The target is the DNA polymerase sliding clamp of Methanothermobacter thermautotrophicus.

Target sequence: MFKAELNDPNILRTSFDAISSIVDEVQIQLSAEGLRLDALDRSHITYVHLELKAELFDEYVCDEPERINVDTEELMKVLKRAKANDRVILSTDEGNLIIQFEGEAVRTFKIRLIDIEYETPSPPEIEYENEFEVPFQLLKDSIADIDIFSDKITFRVDEDRFIASAEGEFGDAQIEYLHGERIDKPARSIYSLDKIKEMLKADKFSETAIINLGDDMPLKLTLKMASKEGELSFLLAPRIEAEE

Starting minibinder sequence: MTERQKEILQDLLEIIEKYPDDEEAQKLKELILNTDNEEILEQIAFYYVFSENQAENGQALARYLYRFAKKVFKL

Structure prediction before any mutation:
């Protein structure tokens, strides 16, 4: 039997807002420890990991491990129906993910599970030389600023600053943030702007983003709940330009 | 290593063959053919697929993968 209860639907909605923009189908792994998923987008340049520990939930029961495959767009359509004060109850039956919202009314949705062979991605771990925090809203605003001029964004970190920048045909933009960390190795990489936009749809998960950055290396972006009971992380391939 | 991973590495080697004068591409070839560390090979295979559509060309991709492997495995 699987049953999980949350007083706040925003964690699920915000997580799957990002996940559904990246992947069409995902396997959700349910266990006594919590809910997790790992997914790789179709073009194989974005990896997403979600882990919601059992302790996050007001009530969590999972007698036997379950793996359920869902269409992310269909799941997101249901999660969008949640109201701010609803309690969310997740459960499974033979062939369905059951989502119940308890508020002024009790509303119950069943999403058909899909029967697919799912290969869980397991990216080899990268040991980055730096790690720093940036306000989530700063990242979101930086993406909007860069979007004026370019479809790609340069991330740089140095001893003092995190820098997001772009140069385009009609203008340039640069945003600087004093990160307050100890950075021994400066780093610079270029990424597709639209892919970062997809990640930042998780706008209710954390007020800060943890960034790991290397020279021409995948971006690691991690959102941790203040409680530490939830984590949403992304790995994004860098754009690799030819050398002259 | 899986059969799929071996196929991926073979595809990468074919790309590398197009750049016989590129020092870093040839070092990547040498690493792939001579290493006995399957973890290096598995990471190269994964990050080749993860990066191939983001590199401007095969030469840039090969140089990137070599530099990546050097950093990660401290070669």
């Amino acid at each position: 039997m699987f049953k999980a209860e949350l007083n706040d639907p925003n964690i699920l909605r915000t997580s799957f807002d990002a996940i559904s923009s990246i992947v069409d189908e995902v396997q959700i792994q349910l266990s006594a420890e919590g809910l997790r998923l790992d997914a790789l987008d179709r073009s194989h340049i974005t990896y997403v990991h979600l882990e919601l520990k059992a302790e996050l939930f007001d009530e969590y029961v999972c007698d036997e491990p379950e793996r359920i495959n869902v269409d992310t767009e269909e799941l997101m359509k249901v999660l969008k129906r949640a109201k701010a004060n609803d309690r969310v109850i997740l459960s499974t039956d033979e062939g369905n993910l059951i989502i119940q919202f308890e508020g002024e009314a009790v509303r119950t949705f069943k999403i058909r599970l899909i029967d697919i062979e799912y290969e869980t991605p397991s990216p080899p771990e990268i040991e980055y030389e730096n790690e720093f925090e940036v306000p989530f809203q700063l990242l979101k605003d930086s993406i909007a600023d860069i979007d004026i001029f370019s479809d790609k964004i340069t991330f740089r970190v140095d001893e003092d600053r995190f820098i997001a920048s772009a140069e385009g045909e009609f203008g340039d933009a640069q945003i600087e943030y004093l990160h307050g960390e100890r950075i021994d190795k400066p780093a610079r990489s270029i990424y597709s702007l639209d892919k970062i936009k997809e990640m930042l749809k998780a706008d209710k998960f954390s007020e800060t983003a943890i960034i790991n950055l290397g020279d021409d290396m995948p971006l690691k972006l991690t959102l941790k709940m203040a409680s530490k009971e939830g984590e949403l992380s992304f790995l994004l391939a860098p754009r690799i330009e030819a050398e002259e | 290593m899986t059969e799929r991973q071996k196929e991926i590495l073979q595809d990468l080697l074919e790309i590398i063959e197009k750049y016989p004068d590129d020092e870093e591409a040839q070092k990547l070839k040498e690493l792939i053919l001579n290493t006995d560390n399957e973890e290096i090979l598995e990471q190269i295979a994964f990050y080749y697929v993860f990066s191939e559509n983001q590199a401007e060309n095969g030469q840039a991709l090969a140089r990137y993968l070599y530099r990546f492997a050097k950093k990660v495995f401290k070669l």

All the structures and outcomes here are computed predictions, and none has been tested at the bench.

The first variant carries Y47F. In the starting design, binder Y47 hydrogen-bonds to the backbone of target P124 and rests against the target's P124, I126, P218 and L235. Computed binding goes down slightly. Phenylalanine keeps most of that packing but loses L235 and the hydrogen bond, so the hydroxyl probably makes a modest contribution. The starting design remains the reference, the best design so far, on which each variant is built and against which it is judged.

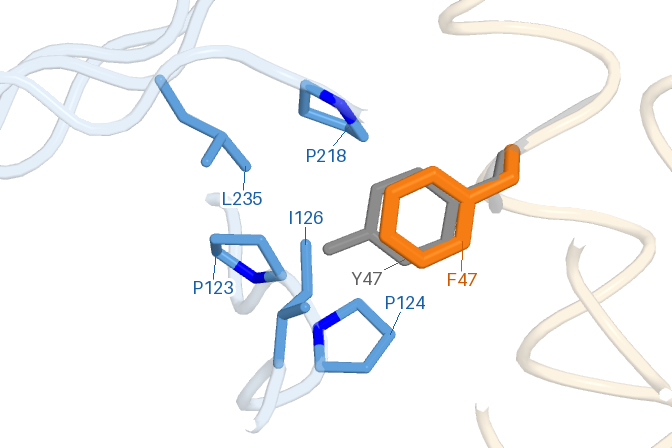
Y47F near target P124, I126, P218 and L235, with the old side chain in gray, the new one in orange and target residues in blue. In every panel, a dashed line is a polar contact in that particular model; a bond that most other predictions lack is treated as absent in the text.

A60M lengthens an alanine in the binder's fourth helix that only grazes target I240, E241 and A242. Computed binding goes down. Methionine reaches target A242, but binder Q54 loses its contacts with target S192 and R239. The extra bulk may disturb how the neighboring residues sit.

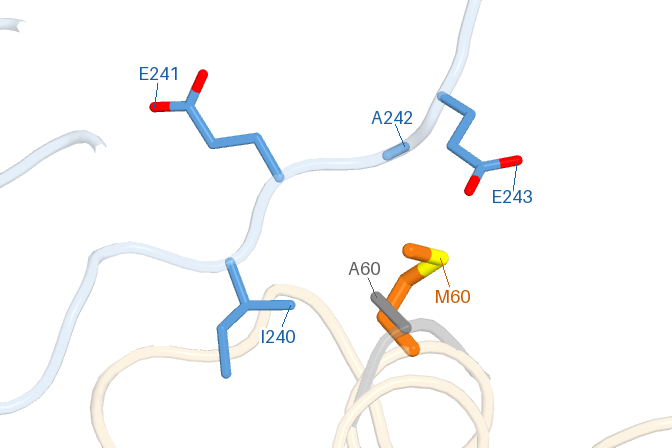
A60M beside the target loop from I240 to E243.

Further along that helix, K71T replaces a lysine that hydrogen-bonds to the backbone of target D215. Computed binding holds about level. Threonine finds no lasting contact with the target, which suggests that this design can spare the bond.

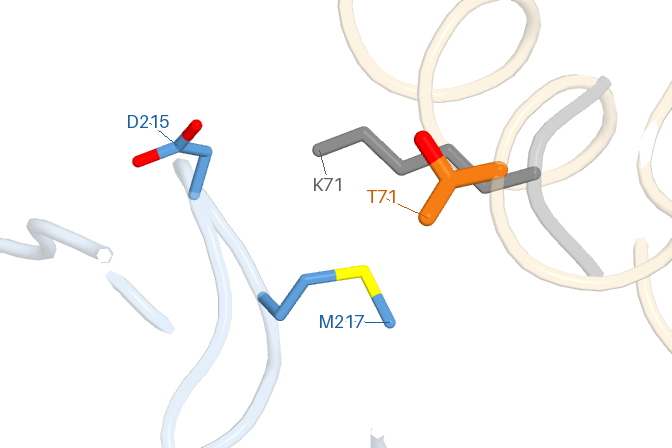
K71T with target D215 and M217.

The next variant pairs P20K, in a binder loop with no stable target contact, with A60V, at the alanine that brushes target I240 to A242. Together they take computed binding down. K20 stays off the target, while V60 presses on all three of those residues, and binder Y47 and E56 lose some packing. Crowding at position 60 is plausible, though the two edits cannot be separated.

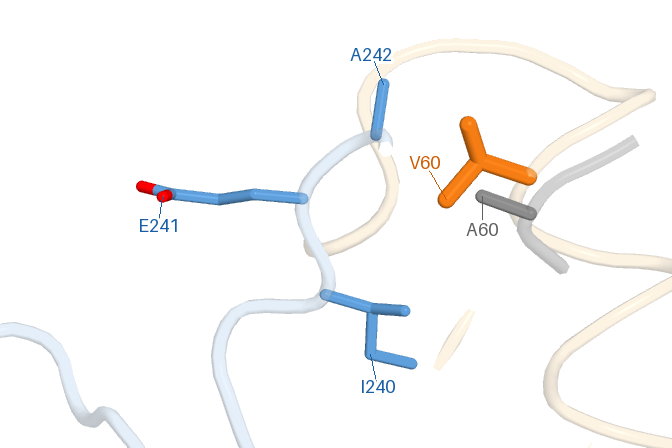
A60V against target I240, E241 and A242.

Q54Y changes a glutamine in the binder's third helix that touches target I45 and R239, hydrogen-bonds to target S192 and pairs backbone to backbone with target I240. Computed binding goes down. Tyrosine keeps the backbone pairing and touches more of the target, but the S192 hydrogen bond disappears, and binder Y64 comes away from target D216 and P238. The ring may be too bulky for this spot.

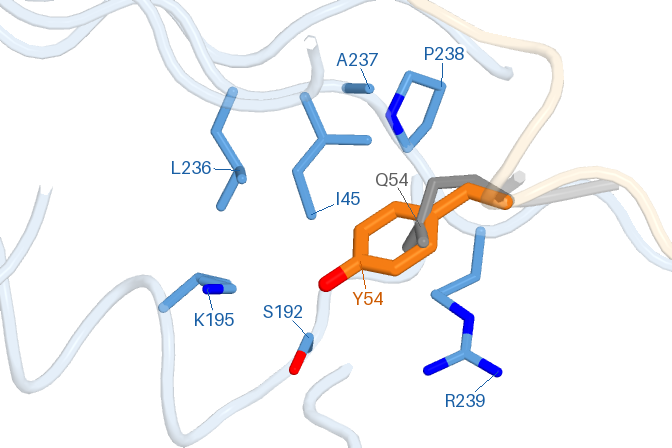
Q54Y among target I45, S192, A237, P238 and R239.

F50I edits a well-surrounded binder residue, whose ring meets target L40, H44, I45, T46, P218, L235, L236 and A237. With isoleucine there, computed binding drops. The new residue gains a backbone hydrogen bond to target H44 but packs against only L40, H44, I45 and A237. A shorter side chain that branches next to the backbone probably fits this largely nonpolar pocket less well.

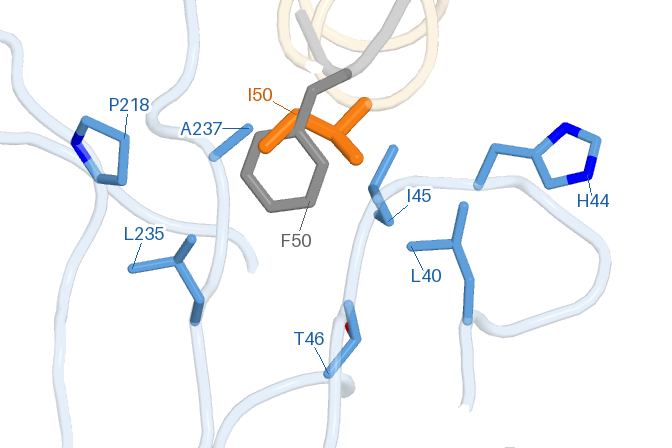
F50I surrounded by target L40, H44, I45, P218, L235 and A237.

Y64W swaps one aromatic for another where the binder lies against target D216, P238 and I240. Computed binding goes up sharply, and this variant becomes the reference. Tryptophan stays on P238 and I240 and hydrogen-bonds to the backbone of D216. Its broad ring and NH donor seem well suited to a nonpolar patch edged by exposed backbone. Binder Q54 also gains target P238, and binder N53 bonds to the backbone of target S43, although that bond has also appeared in variants that brought no gain.

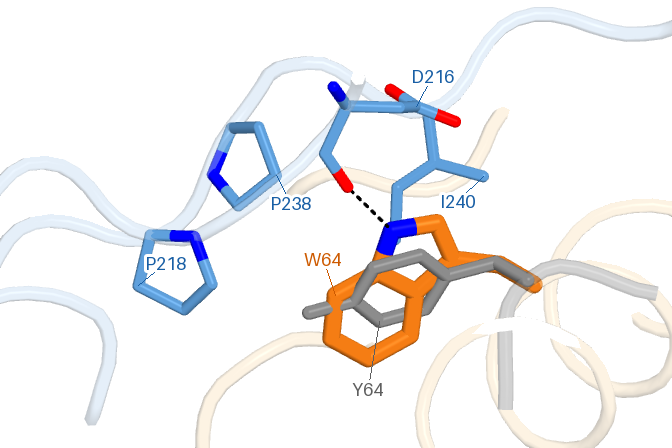
Y64W with target D216, P218, P238 and I240.

E30N and E39K remove two negative charges from the binder's second and third helices, at positions with no regular target contact. Computed binding barely moves. Neither new residue engages the target, which likely explains the indifference, and neither edit is kept.

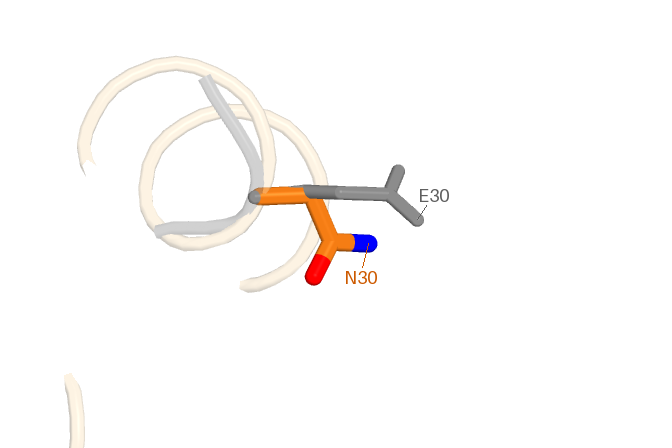
E30N on the binder, with no target residue near enough to draw.

Q54W replaces the glutamine that now touches target I45 and P238 and hydrogen-bonds to target S192 and I240. Computed binding falls steeply. Tryptophan spreads onto target K195, A237 and R239 and adds a bond to the A237 backbone, yet gives up the one to S192. As with tyrosine, more contact does not help, and the site appears to prefer a slimmer, polar side chain.

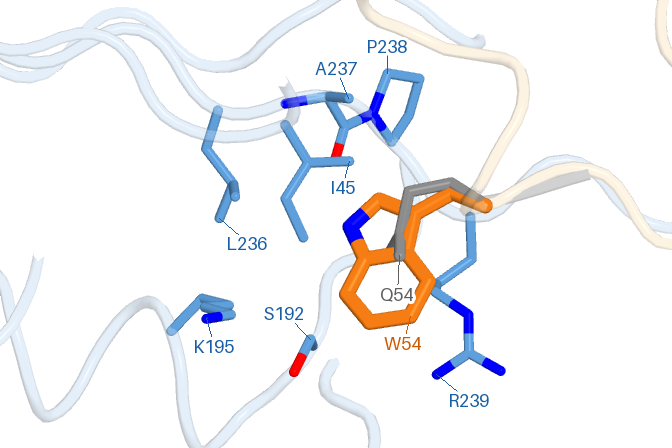
Q54W among target I45, S192, K195, A237 and R239.

Q5E and Q43F arrive together. Binder Q5 has no settled target contact, while binder Q43 leans on target P124. Computed binding goes up, and both edits join the reference. E5 remains off the interface and F43 still sits on P124. Aromatic rings often pack well against proline, making F43 the likelier contributor, but neither edit is tested alone.

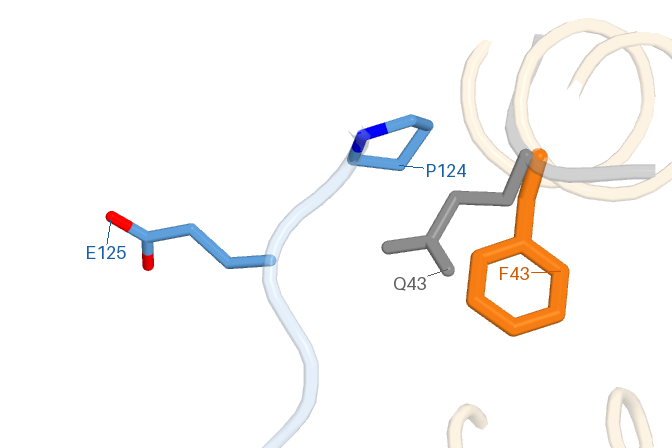
Q43F next to target P124 and E125.

F50V puts a small side chain in place of the ring that fills the pocket between target L40, I45, P218 and L235. Down goes computed binding, by a wide margin. Valine touches only L40, and a new salt bridge from binder E52 to target R42 does not make up the difference. Valine branches like isoleucine and is shorter still, so it probably leaves much of the pocket empty.

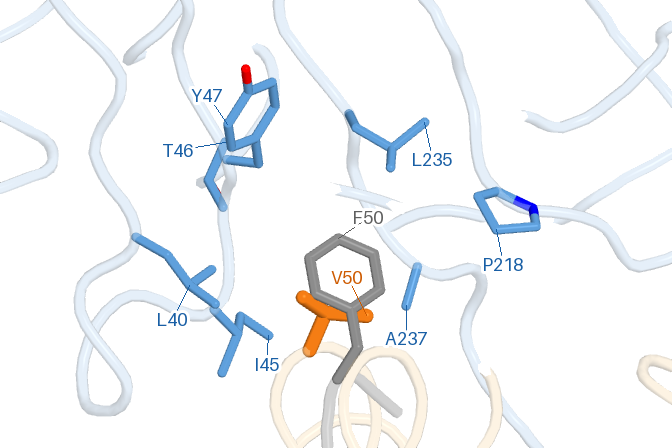
F50V with target L40, I45, T46, P218, L235 and A237.

Another variant combines F46W with W64F. Binder F46 covers target L40, P123 and P124, and binder W64 holds target D216, P238 and I240. Computed binding is essentially unchanged, and the reference stands. Both new rings keep the same partners, though F64 cannot hydrogen-bond to D216. Either that bond is dispensable or one edit offsets the other.

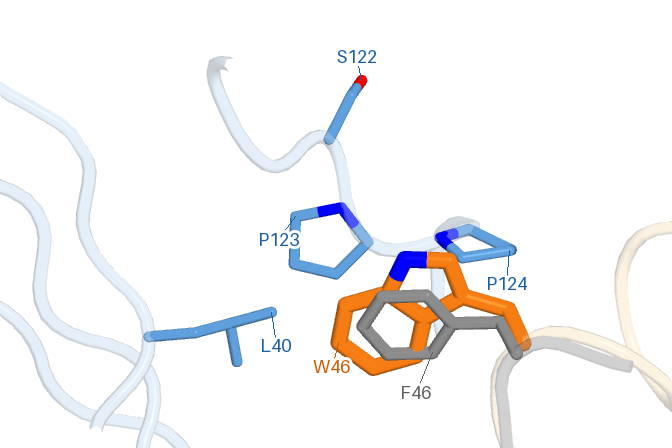
F46W beside target L40, S122, P123 and P124.

K71L revisits the lysine, which in the current reference both bonds to the backbone of target D215 and lies along target M217. Computed binding goes down. Leucine cannot form the bond and scarcely reaches M217. Since threonine was tolerated earlier, the cost may depend on the surrounding design, including the M217 contact that the starting lysine lacked.

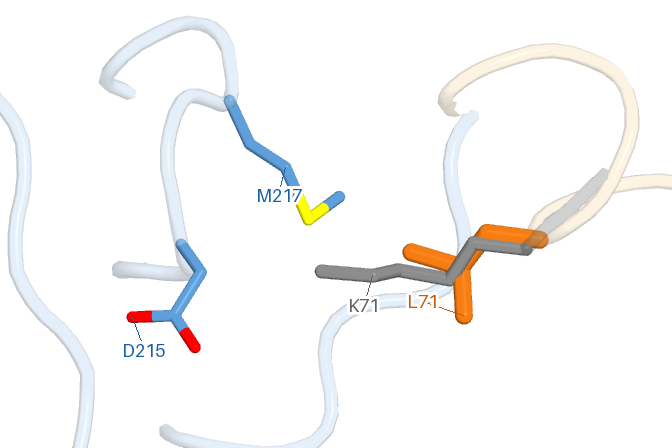
K71L near target D215 and M217.

F68Y adds a hydroxyl to a binder ring nestled against target I126, M217 and P218. Computed binding drops a long way. Tyrosine keeps M217 and P218 but loses I126, and binder K71 loses its bond to target D215. A polar group among these nonpolar side chains probably forces the ring to shift.

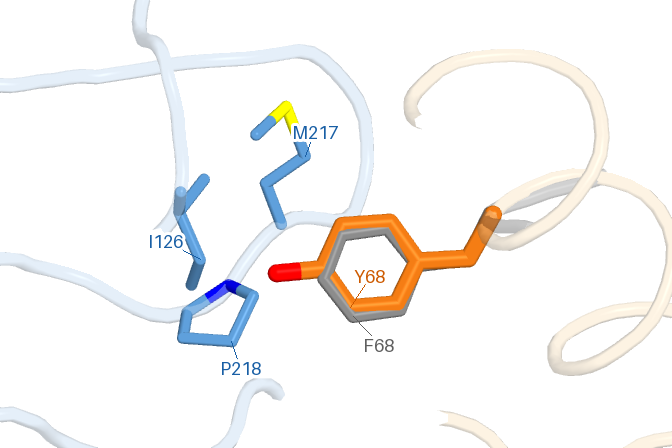
F68Y against target I126, M217 and P218.

K71R exchanges the lysine at target D215 and M217 for arginine. Computed binding stays about where it was, so lysine is retained. Arginine reproduces both the backbone hydrogen bond and the packing, as might be expected of another long side chain tipped with hydrogen-bond donors.

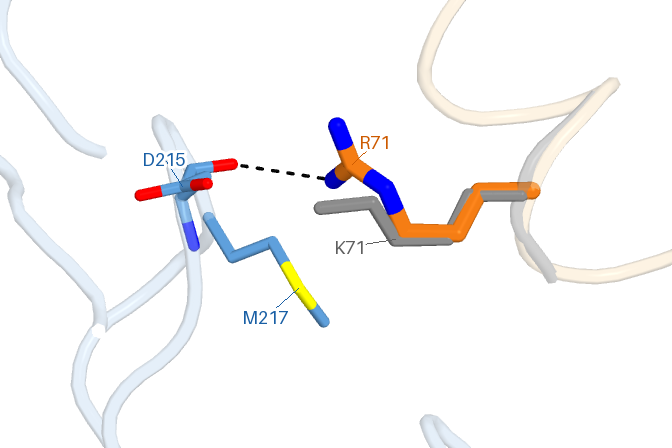
K71R alongside target D215 and M217.

F50L returns to the phenylalanine in the pocket lined by target L40, H44 to T46, P218 and L235 to A237. There is little change in computed binding, and F50 stays. Leucine touches only T46, L235 and A237, so its own contacts do not explain the tolerance. Its neighbors may compensate, as binder V49 picks up target L40 and binder F46 picks up the target's Y47. Leucine also branches farther from the backbone than isoleucine or valine, which generally suits a helix better.

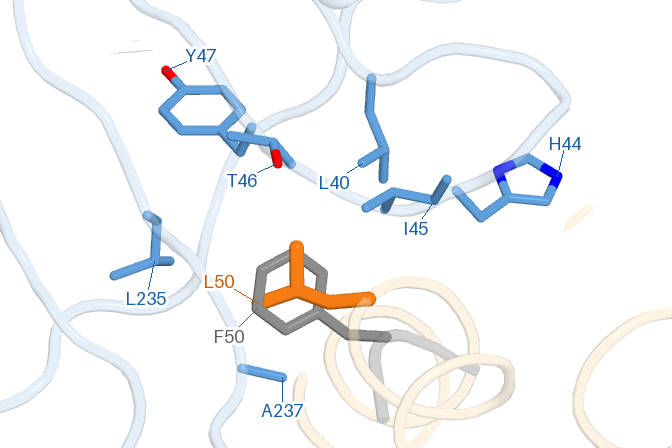
F50L among target L40, I45, T46, Y47, L235 and A237.

A60K puts a long, charged side chain at the alanine that skims target I240, E241 and A242. Computed binding edges down. Lysine touches A242 without forming a salt bridge to E241, and binder E56 loses its packing on E241 and its bond to the A242 backbone. Again, a larger residue here seems to unsettle its neighbors.

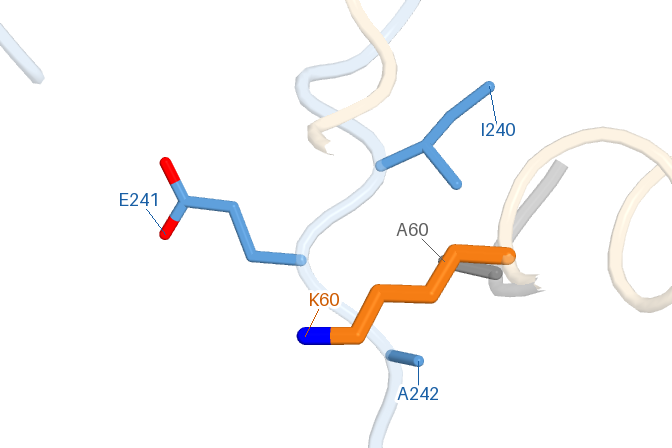
A60K by target I240, E241 and A242.

A69V enlarges an alanine in the binder's fourth helix that has no consistent contact with the target. Computed binding goes up a little, making this variant the reference. Valine does not engage the target either, but binder F43 gains target I126 while binder F46 loses target L40. Any benefit is probably indirect, perhaps a small adjustment in how the binder's helices pack.

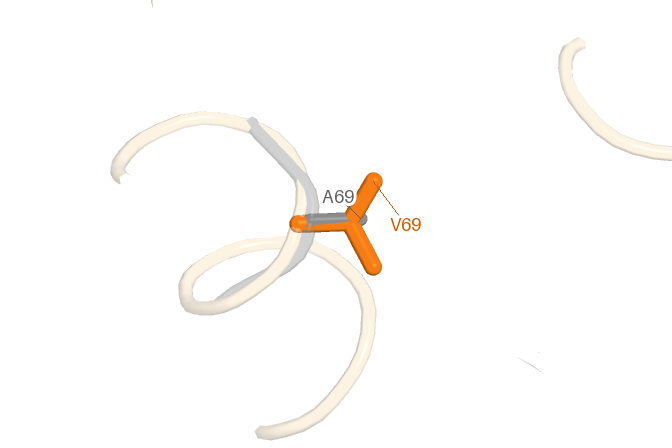
A69V on the binder, with no target residue within drawing range.

Y47F is now paired with W64L. Binder Y47 bonds to the backbone of target P124 and packs as far as target L235, while binder W64 bonds to the backbone of target D216 and covers target P238 and I240. Computed binding goes down heavily. F47 keeps its packing partners, but both hydrogen bonds vanish and L64 misses P238. Y47F alone cost little in the starting design, which points toward the lost ring at position 64, although W64L is never tested separately.

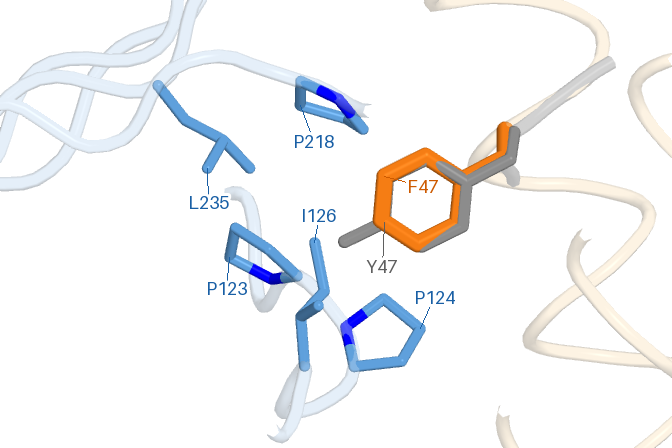
Y47F with target P123, P124, I126, P218 and L235.

The best design overall carries Q5E, Q43F, Y64W and A69V. Its computed binding is far above that of the starting design, and its interface is predicted with confidence.

Final sequence: MTEREKEILQDLLEIIEKYPDDEEAQKLKELILNTDNEEILEFIAFYYVFSENQAENGQALARWLYRFVKKVFKL

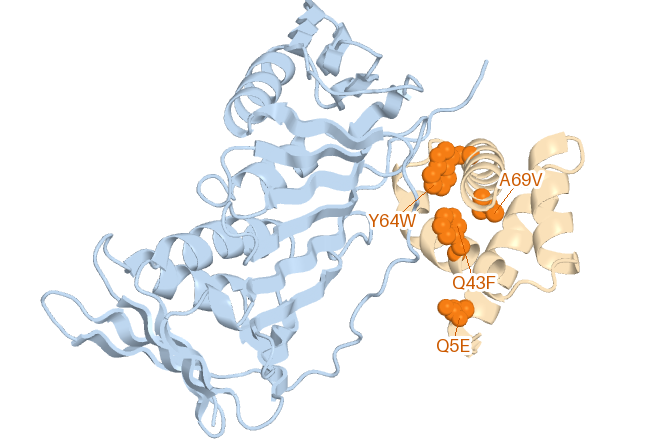
The whole final complex, with the target in pale blue, the binder in pale orange and the side chains that differ from the start as orange spheres.

For this clamp, the predictions favor a binder whose third and fourth helices lay aromatic side chains on nonpolar patches and hydrogen-bond to the target backbone around them. Binder position 50 needs phenylalanine or leucine for the pocket by target L40 and L235. Position 64 favors tryptophan over target P238 and I240, the clearest gain from one edit, though phenylalanine is tolerated alongside F46W. Position 68 favors phenylalanine against target I126, M217 and P218. Around target P124, tyrosine has a slight edge at binder position 47, accompanied by rings at 43 and 46.

The polar side of the interface favors glutamine at binder position 54, bonded to target S192, and lysine or arginine at 71, reaching target D215. Alanine at binder position 60 seems to leave room for the target's I240 to E243 loop. In the models, binder Q54 and E56 hold that loop by its backbone, and binder R63 and R67, which no variant tests, form salt bridges to target E243.

The predictions argue against isoleucine or valine at binder position 50, large rings at 54, extra bulk at 60, a hydroxyl at 68, and leucine at 71 and probably at 64. Touching more of the target is not enough, because a side chain also has to match the shape and polarity of its site and leave its neighbors' contacts intact.